Engineer: The target is an RTX toxin-related calcium-binding protein from Nostoc, possibly just one domain: MADITVTPLNNILNGTPDNDLILALNGDDVIIASAGNDIINGGDGQDTVDYSQSGDITVLPTGTVQKSGGAKDQLIRIKKIIGSANAIDTIDASGTDVQLIADLSAEQVNISNIPDFGSLNFRVVNFENVIGGNGNDPLTGNAGVNTRNGGWGDDNLDGRNGNDILMGGLGKDILTGGGGSDIFRYNTALEGDGIINDLNAS

The starting nanobody, numbered sequentially, is: EVQLQASGGGLVQAGGSLRLSCAASRSLSDFTISGWYRQAPGKQRELVASILWSGYTNYPDSVKGRFAISRDNAENTVYLQMNSLKPEDTAVYYCNTGEDTLRRFWGQGTQVTVSS

The two are predicted to dock like this:
């Protein structure tokens, strides 16, 4: 395990292939993600973790990031997460009662009702997939090909541009395909209470 | 499924210390979050301390600086060190643990009584 602690100024920090503890302290820092199970505390300031070279990642509501290959990171006090444009990066709140509000075109994510820790508000860049929890989750995609799964609850899913798959799940959902050729999917008869707003999506 | 066994409660004078233990029947490395809650007679159950798999902790202001949560994966045990105890800390203390989901597994409580 490597401990990486830096000055309170704005820094660019690289992890090692080992399990790292990274304490960025004050300043607006950028931490370049690495292999290993890392603990990354941005400290005060507007801190970023850059996963652009890490392949597919999945961000969980407690700030755990699952990486391809099975390693995981814990993010603490991070305001921005950069995914890879060439990978599939997902925010996954499935199986939880958190409320997930995500707008990938505006690069904004809010997760609330996190047990013991309250809420998180952060930016995401180059993310493709969002999977909601049991709450009512307003989810908006970006221009790329996206998968939106509302899970449980009354959800509002907007695919925007791109060829999207919209799955409302359980509850009374509003599905908007936007531009592109979109698929509106219902997995069971119990999922049929929703509204599809945009039936003319190509 | 996990079984949790809380222990270490008892009677202590104000200003004293206690250490609570919560032994898990299954590896704590399977769980992302562990915590201690308490419930005094006539009150709602309230958070006392939480710890993530990473070692990151959270405390309410009422105990911050006096209580410390820790976990020992080799012993499969979550601890609560309680210092500078006050009569207001008198309660039944419960431990829990969970995956990165809303489901928490709860232990039976252990009584802490702080006399003035």
């Amino acid at each position: 395990m490597a401990d990486i602690t830096v000055t309170p100024l704005n820094n660019i920090l690289n992890g090692t292939p080992d399990n790292d503890l990274i304490l960025a302290l004050n300043g607006d820092d950028v931490i370049i993600a690495s292999a290993g199970n890392d603990i990354i505390n941005g400290g005060d300031g507007q801190d970023t973790v850059d996963y652009s070279q890490s392949g597919d990642i999945t961000v969980l509501p407690t700030g755990t990031v699952q990486k391809s290959g099975g390693a995981k990171d814990q993010l603490i006090r991070i305001k921005k997460i950069i995914g890879s444009a060439n990978a599939i990066d997902t925010i996954d709140a499935s199986g939880t009662d958190v409320q997930l509000i995500a707008d990938l075109s505006a690069e904004q994510v809010n997760i609330s009702n996190i047990p013991d820790f309250g809420s998180l508000n952060f930016r995401v860049v180059n993310f493709e997939n969002v999977i909601g929890g049991n709450g009512n989750d307003p989810l908006t995609g970006n221009a790329g090909v996206n998968t939106r799964n509302g899970g449980w609850g009354d959800d509002n899913l907007d695919g925007r541009n791109g060829n999207d798959i919209l799955m409302g799940g359980l509850g009374k959902d509003i599905l908007t395909g936007g531009g592109g050729s979109d698929i509106f999917r219902y997995n069971t008869a119990l999922e049929g209470d929703g509204i599809i707003n945009d039936l003319n999506a190509s | 499924e996990v079984q949790l066994q809380a222990s270490g409660g008892g009677l202590v004078q104000a200003g004293g210390s206690l250490r609570l233990s919560c032994a898990a029947s299954r590896s704590l490395s399977d769980f992302t979050i562990s915590g201690w809650y308490r419930q005094a007679p006539g009150k709602q159950r309230e958070l006392v301390a939480s710890i993530l798999w990473s070692g990151y902790t959270n405390y309410p202001d009422s105990v911050k600086g006096r209580f410390a949560i820790s976990r020992d994966n080799a012993e499969n045990t979550v601890y609560l060190q309680m210092n500078s105890l006050k009569p207001e800390d008198t309660a039944v203390y419960y431990c829990n643990t969970g995956e990165d989901t809303l489901r928490r597994f709860w232990g039976q409580g252990t009584q802490v009584t702080v006399s003035s």

Analyst: All structures and binding outcomes here are computed, not measured.

Engineer: Does Ser50→Ile/Leu52→Gly/Asn58→Ser improve binding over the starting design?

Analyst: No, predicted binding declines. In the parent, all three CDR2 residues touch the target's Phe117, and Ser50 and Asn58 hydrogen-bond to its Asp116. Trimming two of them may weaken that grip, but the mutant has no reliable pose to confirm it.

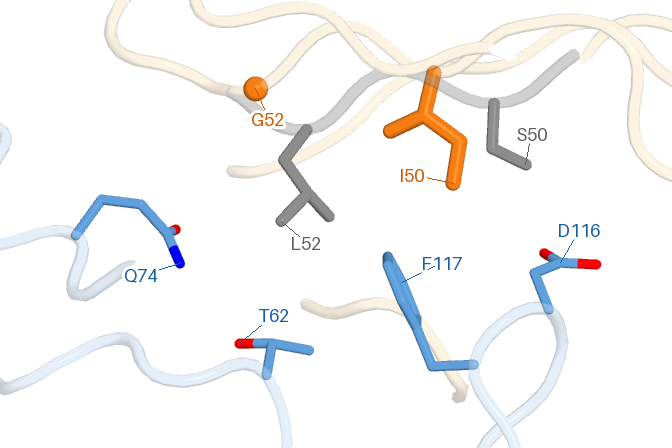
Ser50→Ile and Leu52→Gly near target Asp116 and Phe117, with old side chains gray, new ones orange and target residues blue. Throughout, dashed lines are the polar contacts of just the one model drawn; the text goes by what most predictions agree on, which may be fewer bonds.

Engineer: How is binding affected by Leu52→Tyr/Tyr56→Gln/Thr101→Val?

Analyst: Negatively, in the prediction. Leu52 and Tyr56 cover the target's Phe117, with Tyr56 also reaching Ile76, while Thr101 contributes little contact. Glutamine probably covers that greasy surface less well, though the mutant's placement is uncertain.

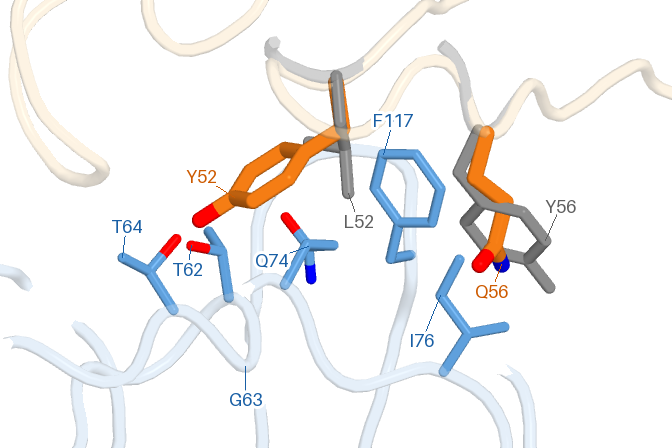
Leu52→Tyr and Tyr56→Gln laid onto the parent's pose, near target Ile76 and Phe117.

Engineer: Is Asn58→Ser/Arg104→Lys affinity-enhancing, affinity-reducing or neutral?

Analyst: Affinity-reducing, as modelled. Asn58 bonds to the backbone of target Asp116, and Arg104 forms a salt bridge with its side chain. Both replacements are shorter and may miss their partner, but no dependable pose emerges.

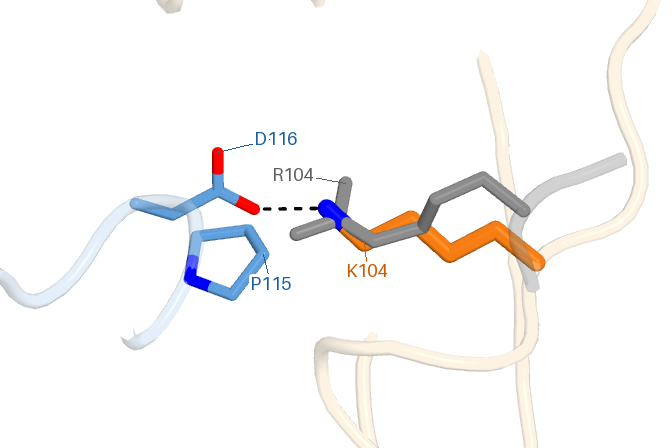
Arg104→Lys beside target Pro115 and Asp116.

Engineer: Predict the consequence of Thr32→Phe/Tyr56→Trp/Asp100→Leu for target engagement.

Analyst: Probably stronger engagement, and this becomes the parent. The pose shifts. Phe32 meets the target's Thr62, Val98 and Ile114, where threonine had no lasting contact. Trp56 leaves Ile76 and spreads across Arg77, Lys79, Phe117 and Leu120. Where Asp100 only grazed Thr96, Leu100 rests against Thr62 and Thr96 and makes a backbone hydrogen bond with Asp97. The binder's Ser50 now bonds to the backbone of Asp116 instead. More buried hydrophobic surface is a plausible cause, though no single mutation can take the credit.

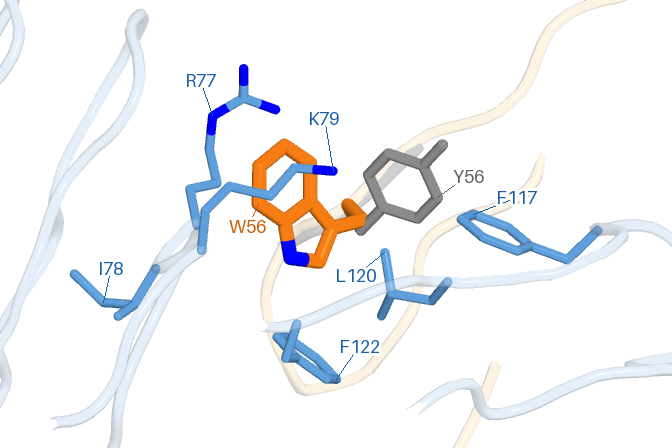
Tyr56→Trp near target Arg77, Lys79, Phe117 and Leu120, with the old binder laid onto the new pose.

Engineer: Will Thr57→Phe/Gly98→Leu let the binder engage more strongly?

Analyst: Yes, it is predicted to, and both mutations are carried forward. Thr57 only brushed the target's Phe117, whereas Phe57 lies against Arg77, and aromatic rings pair well with arginine. Leu98 reaches the target's Pro115, where glycine made no consistent contact. Both seem to put idle positions to work.

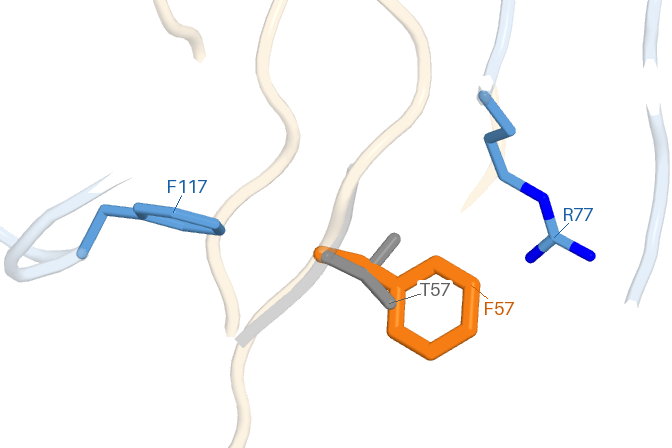
Thr57→Phe near target Arg77 and Phe117.

Engineer: If we make Leu52→Gly/Ser54→Tyr/Arg104→Tyr, do we lose affinity?

Analyst: Yes, predicted affinity falls sharply, with no trustworthy pose. Glycine cannot replace Leu52 against the target's Ile114 and Phe117, and tyrosine cannot form the salt bridge to Asp116. A ring at 54 might also crowd that residue's backbone bond with target Arg77.

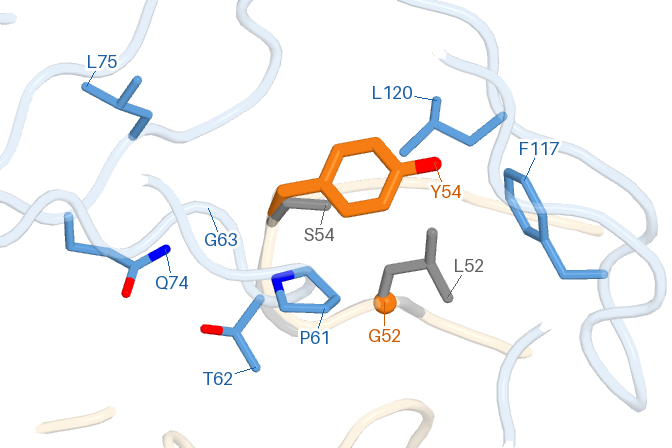
Ser54→Tyr and Leu52→Gly laid onto the parent's pose, near target Thr62, Gln74 and Phe117.

Engineer: Does Ser50→Arg/Ser54→Trp/Thr101→Arg improve on the parent?

Analyst: No, computed binding declines steeply. Ser50 and Ser54 bond to the target backbone at Asp116 and Arg77, while Thr101 skims Gly95 and Asp97. The two serine sites may lack room for such large replacements, but without a settled pose that is conjecture.

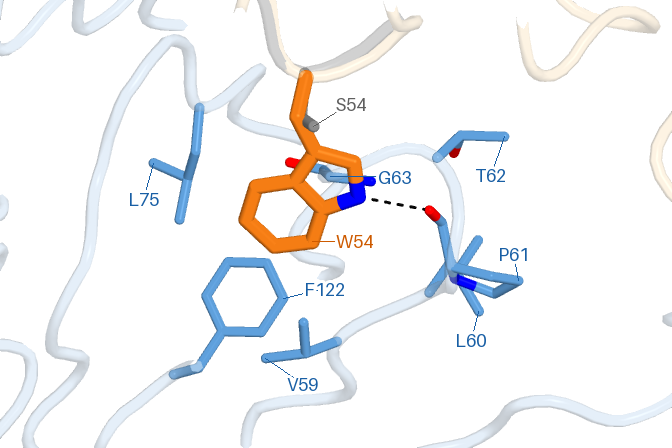
Ser54→Trp near target Pro61, Thr62 and Leu75.

Engineer: What does Phe57→Leu/Asn58→Gln/Leu102→His do to binding?

Analyst: It is predicted to hurt badly. Leu57 gives up the target's Arg77, and Gln58 bonds to the backbone of Phe117 instead of Asp116. His102 keeps leucine's contacts with Asp97 and Pro115, but the binder's Leu100 loses its backbone bond to Asp97. Those losses may outweigh a few new contacts elsewhere.

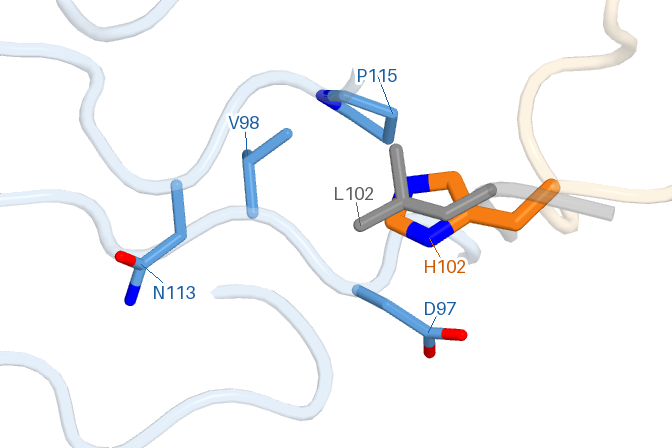
Leu102→His near target Asp97 and Pro115.

Engineer: How would you classify Gly55→Thr/Phe57→Lys/Leu100→Trp?

Analyst: Strongly affinity-reducing in the model, which cannot place it reliably. Lysine puts a positive charge where Phe57 meets the target's Arg77, and tryptophan may be too big for leucine's spot by Thr62 and Thr96. Gly55 makes little contact, but threonine could strain the loop.

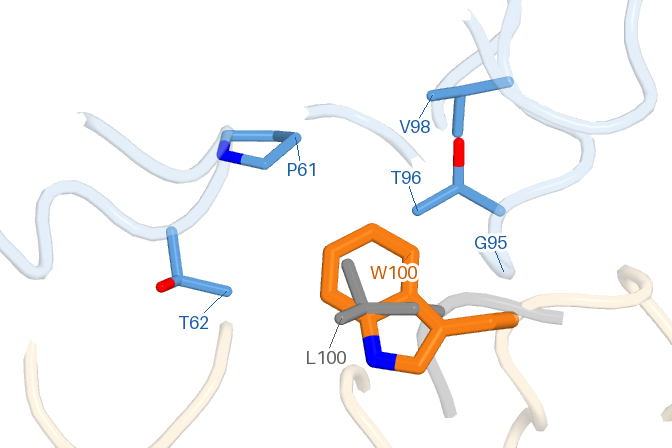
Leu100→Trp near target Thr62, Thr96 and Val98.

Engineer: What follows for engagement from Leu52→Met/Ser54→Asn/Thr101→Gly?

Analyst: Probably much weaker engagement, which the contacts explain poorly. Met52 keeps the target's Ile114 and Phe117 and adds Leu120, and Asn54 keeps the backbone bond to Arg77. The binder's Leu100 does lose its bond to Asp97, perhaps because neighbouring Gly101 loosens CDR3.

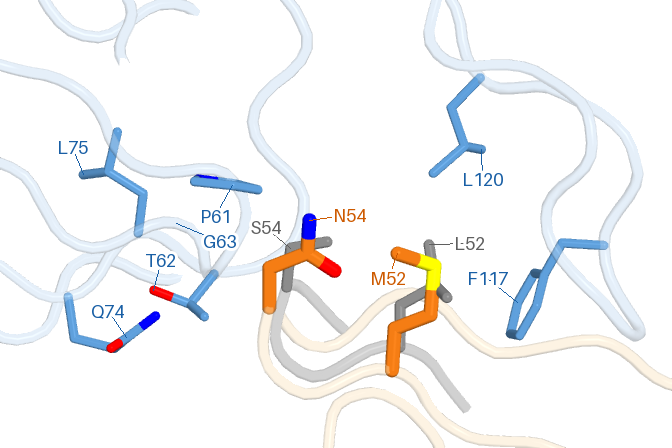
Ser54→Asn and Leu52→Met near target Gln74, Phe117 and Leu120.

Engineer: Will Ile33→Phe/Thr101→Lys give a stronger hold?

Analyst: No, the expected hold is weaker. Both gain on the marginal contacts they replace, Phe33 with the target's Asp116 and Phe117, and Lys101 with Gly95 and Asp97. However, the binder's Ser50 and Asn58 lose their bonds to the Asp116 backbone, suggesting that the ring disturbs its neighbours.

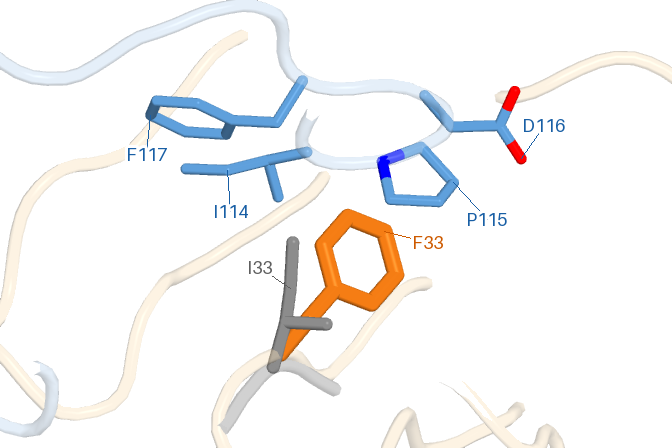
Ile33→Phe beside target Asp116 and Phe117.

Engineer: Do we lose affinity with Ser50→Ile/Thr101→Arg/Leu102→Tyr?

Analyst: No, the prediction is a gain, making this the parent. Ile50 trades a hydrogen bond for close contact with both Asp116 and Phe117 on the target. Arg101 turns a peripheral position into a salt bridge with Asp97 and touches Thr96, while Tyr102 keeps Asp97 and Pro115. These apparently offset the loss of Asn58's bond to Asp116. Ile50 and Arg101 each appeared in an earlier losing mutant, so a losing combination need not condemn every member.

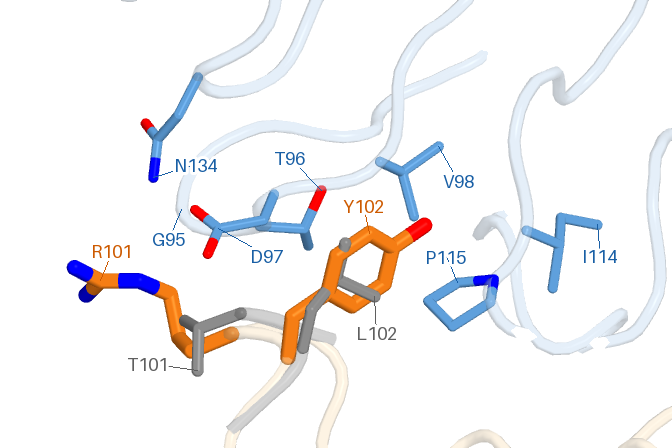
Leu102→Tyr and Thr101→Arg near target Thr96, Asp97 and Pro115.

Engineer: Is binding improved by Trp56→Glu/Phe57→Trp/Leu100→His?

Analyst: No, modelled binding drops heavily. Glu56 gains a salt bridge with the target's Lys79, but neither it nor Trp57 sits firmly against Arg77. His100 preserves leucine's contacts, while the binder's Trp53 loses its hydrogen bond to Gln74. An exposed charge pair seems poor compensation for tryptophan's broad surface.

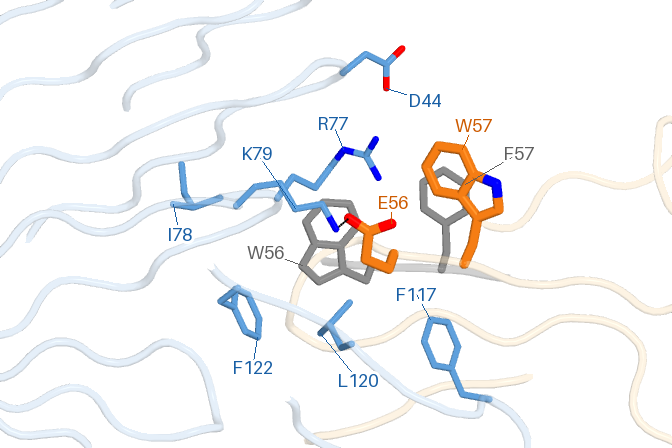
Trp56→Glu and Phe57→Trp near target Arg77, Lys79 and Phe117.

Engineer: How does binding respond to Ile33→Leu/Leu100→Ser/Arg104→Met?

Analyst: Very negatively, by prediction, and the pose is unresolved. Leucine reshapes the side chain touching the target's Ile114, serine offers less surface to Thr62 and Thr96, and methionine cannot pair with the charge on Asp116. Any of these could contribute.

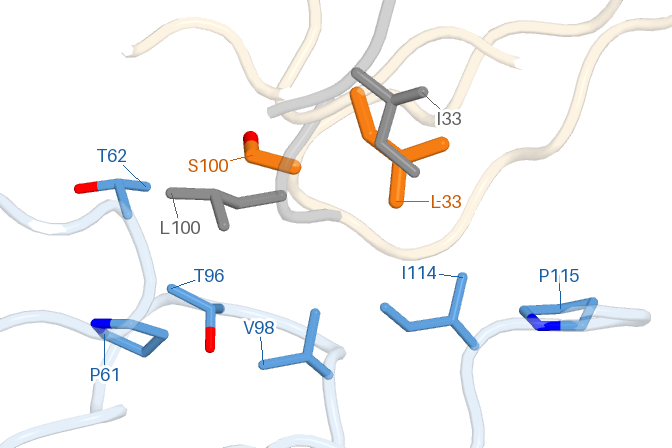
Leu100→Ser and Ile33→Leu near target Thr62, Thr96 and Ile114.

Engineer: Would you call Phe32→Asn/Phe57→Leu/Asn58→Leu enhancing, reducing or neutral?

Analyst: Markedly affinity-reducing, as computed. Asn32 lets go of the target's Ile114, and Leu57 again misses Arg77, although Leu58 retains Phe117. The binder's Trp53 also loses Gln74. CDR1 picks up contacts with Pro61 and Thr62, but these apparently cannot replace the two rings.

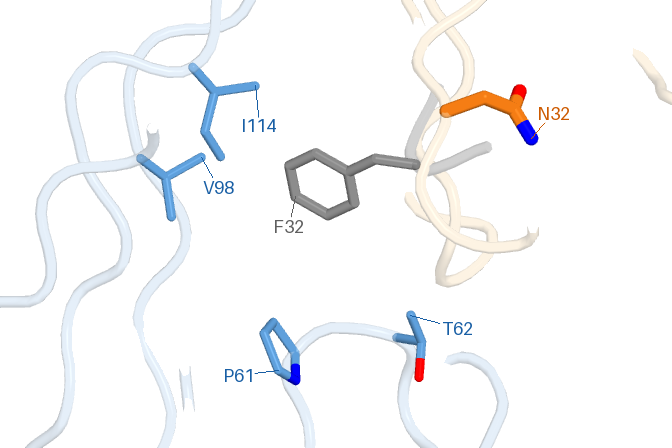
Phe32→Asn near target Thr62, Val98 and Ile114.

Engineer: What do you expect from Ser54→Ala/Leu98→Phe/Leu100→Asp?

Analyst: Probably far weaker engagement. Ala54 keeps the backbone bond with target Arg77, and Phe98 keeps Pro115. Asp100 loses leucine's contacts and sits close to the target's Asp97, so repulsion between like charges is a likely contributor. The binder's Trp53 loses Gln74 here too.

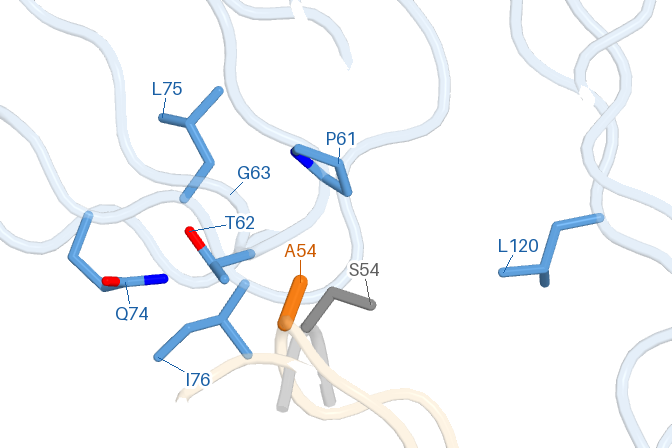
Ser54→Ala near target Thr62, Gln74 and Leu75.

Engineer: Which design comes out best overall?

Analyst: The one combining Thr32→Phe/Tyr56→Trp/Asp100→Leu, Thr57→Phe/Gly98→Leu and Ser50→Ile/Thr101→Arg/Leu102→Tyr. It is predicted to bind far better than the start, with moderate confidence in its interface: EVQLQASGGGLVQAGGSLRLSCAASRSLSDFFISGWYRQAPGKQRELVAIILWSGWFNYPDSVKGRFAISRDNAENTVYLQMNSLKPEDTAVYYCNTLELRYRRFWGQGTQVTVSS

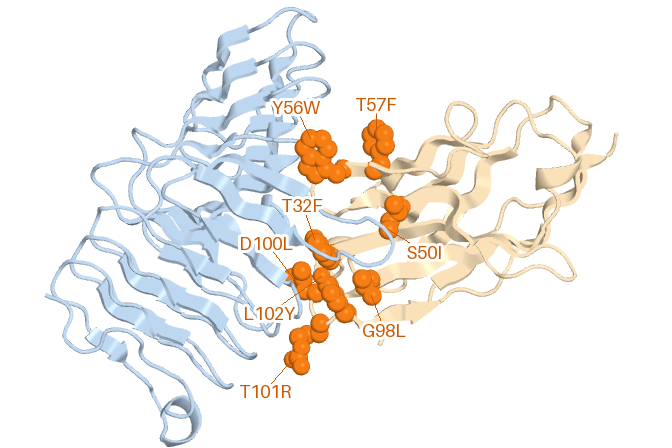
The final complex, target pale blue and binder pale orange, with side chains changed from the start as orange spheres.

Engineer: What does this target want from a binder?

Analyst: The predictions favor hydrophobic cover for the target's Ile114, Pro115 and Phe117, supplied by the binder's Phe32, Ile33, Ile50, Leu52, Leu98 and Tyr102. They favor aromatics at binder positions 56 and 57 against target Arg77, and leucine at 100 beside Thr62 and Thr96. The target's Asp97 and Asp116 suit positive partners, here Arg101 and Arg104. Hydrogen bonds complete the interface, from the binder's Tyr37 to Asp116, from Trp53 to Gln74, and from the backbones of Ser54 and Leu100 to Arg77 and Asp97.

They disfavor glycine at binder position 52, bulky rings at 33 or 54, an acid at 100, and replacing Trp56, Phe57 or Arg104. Because the mutations always come in groups, each preference remains an inference.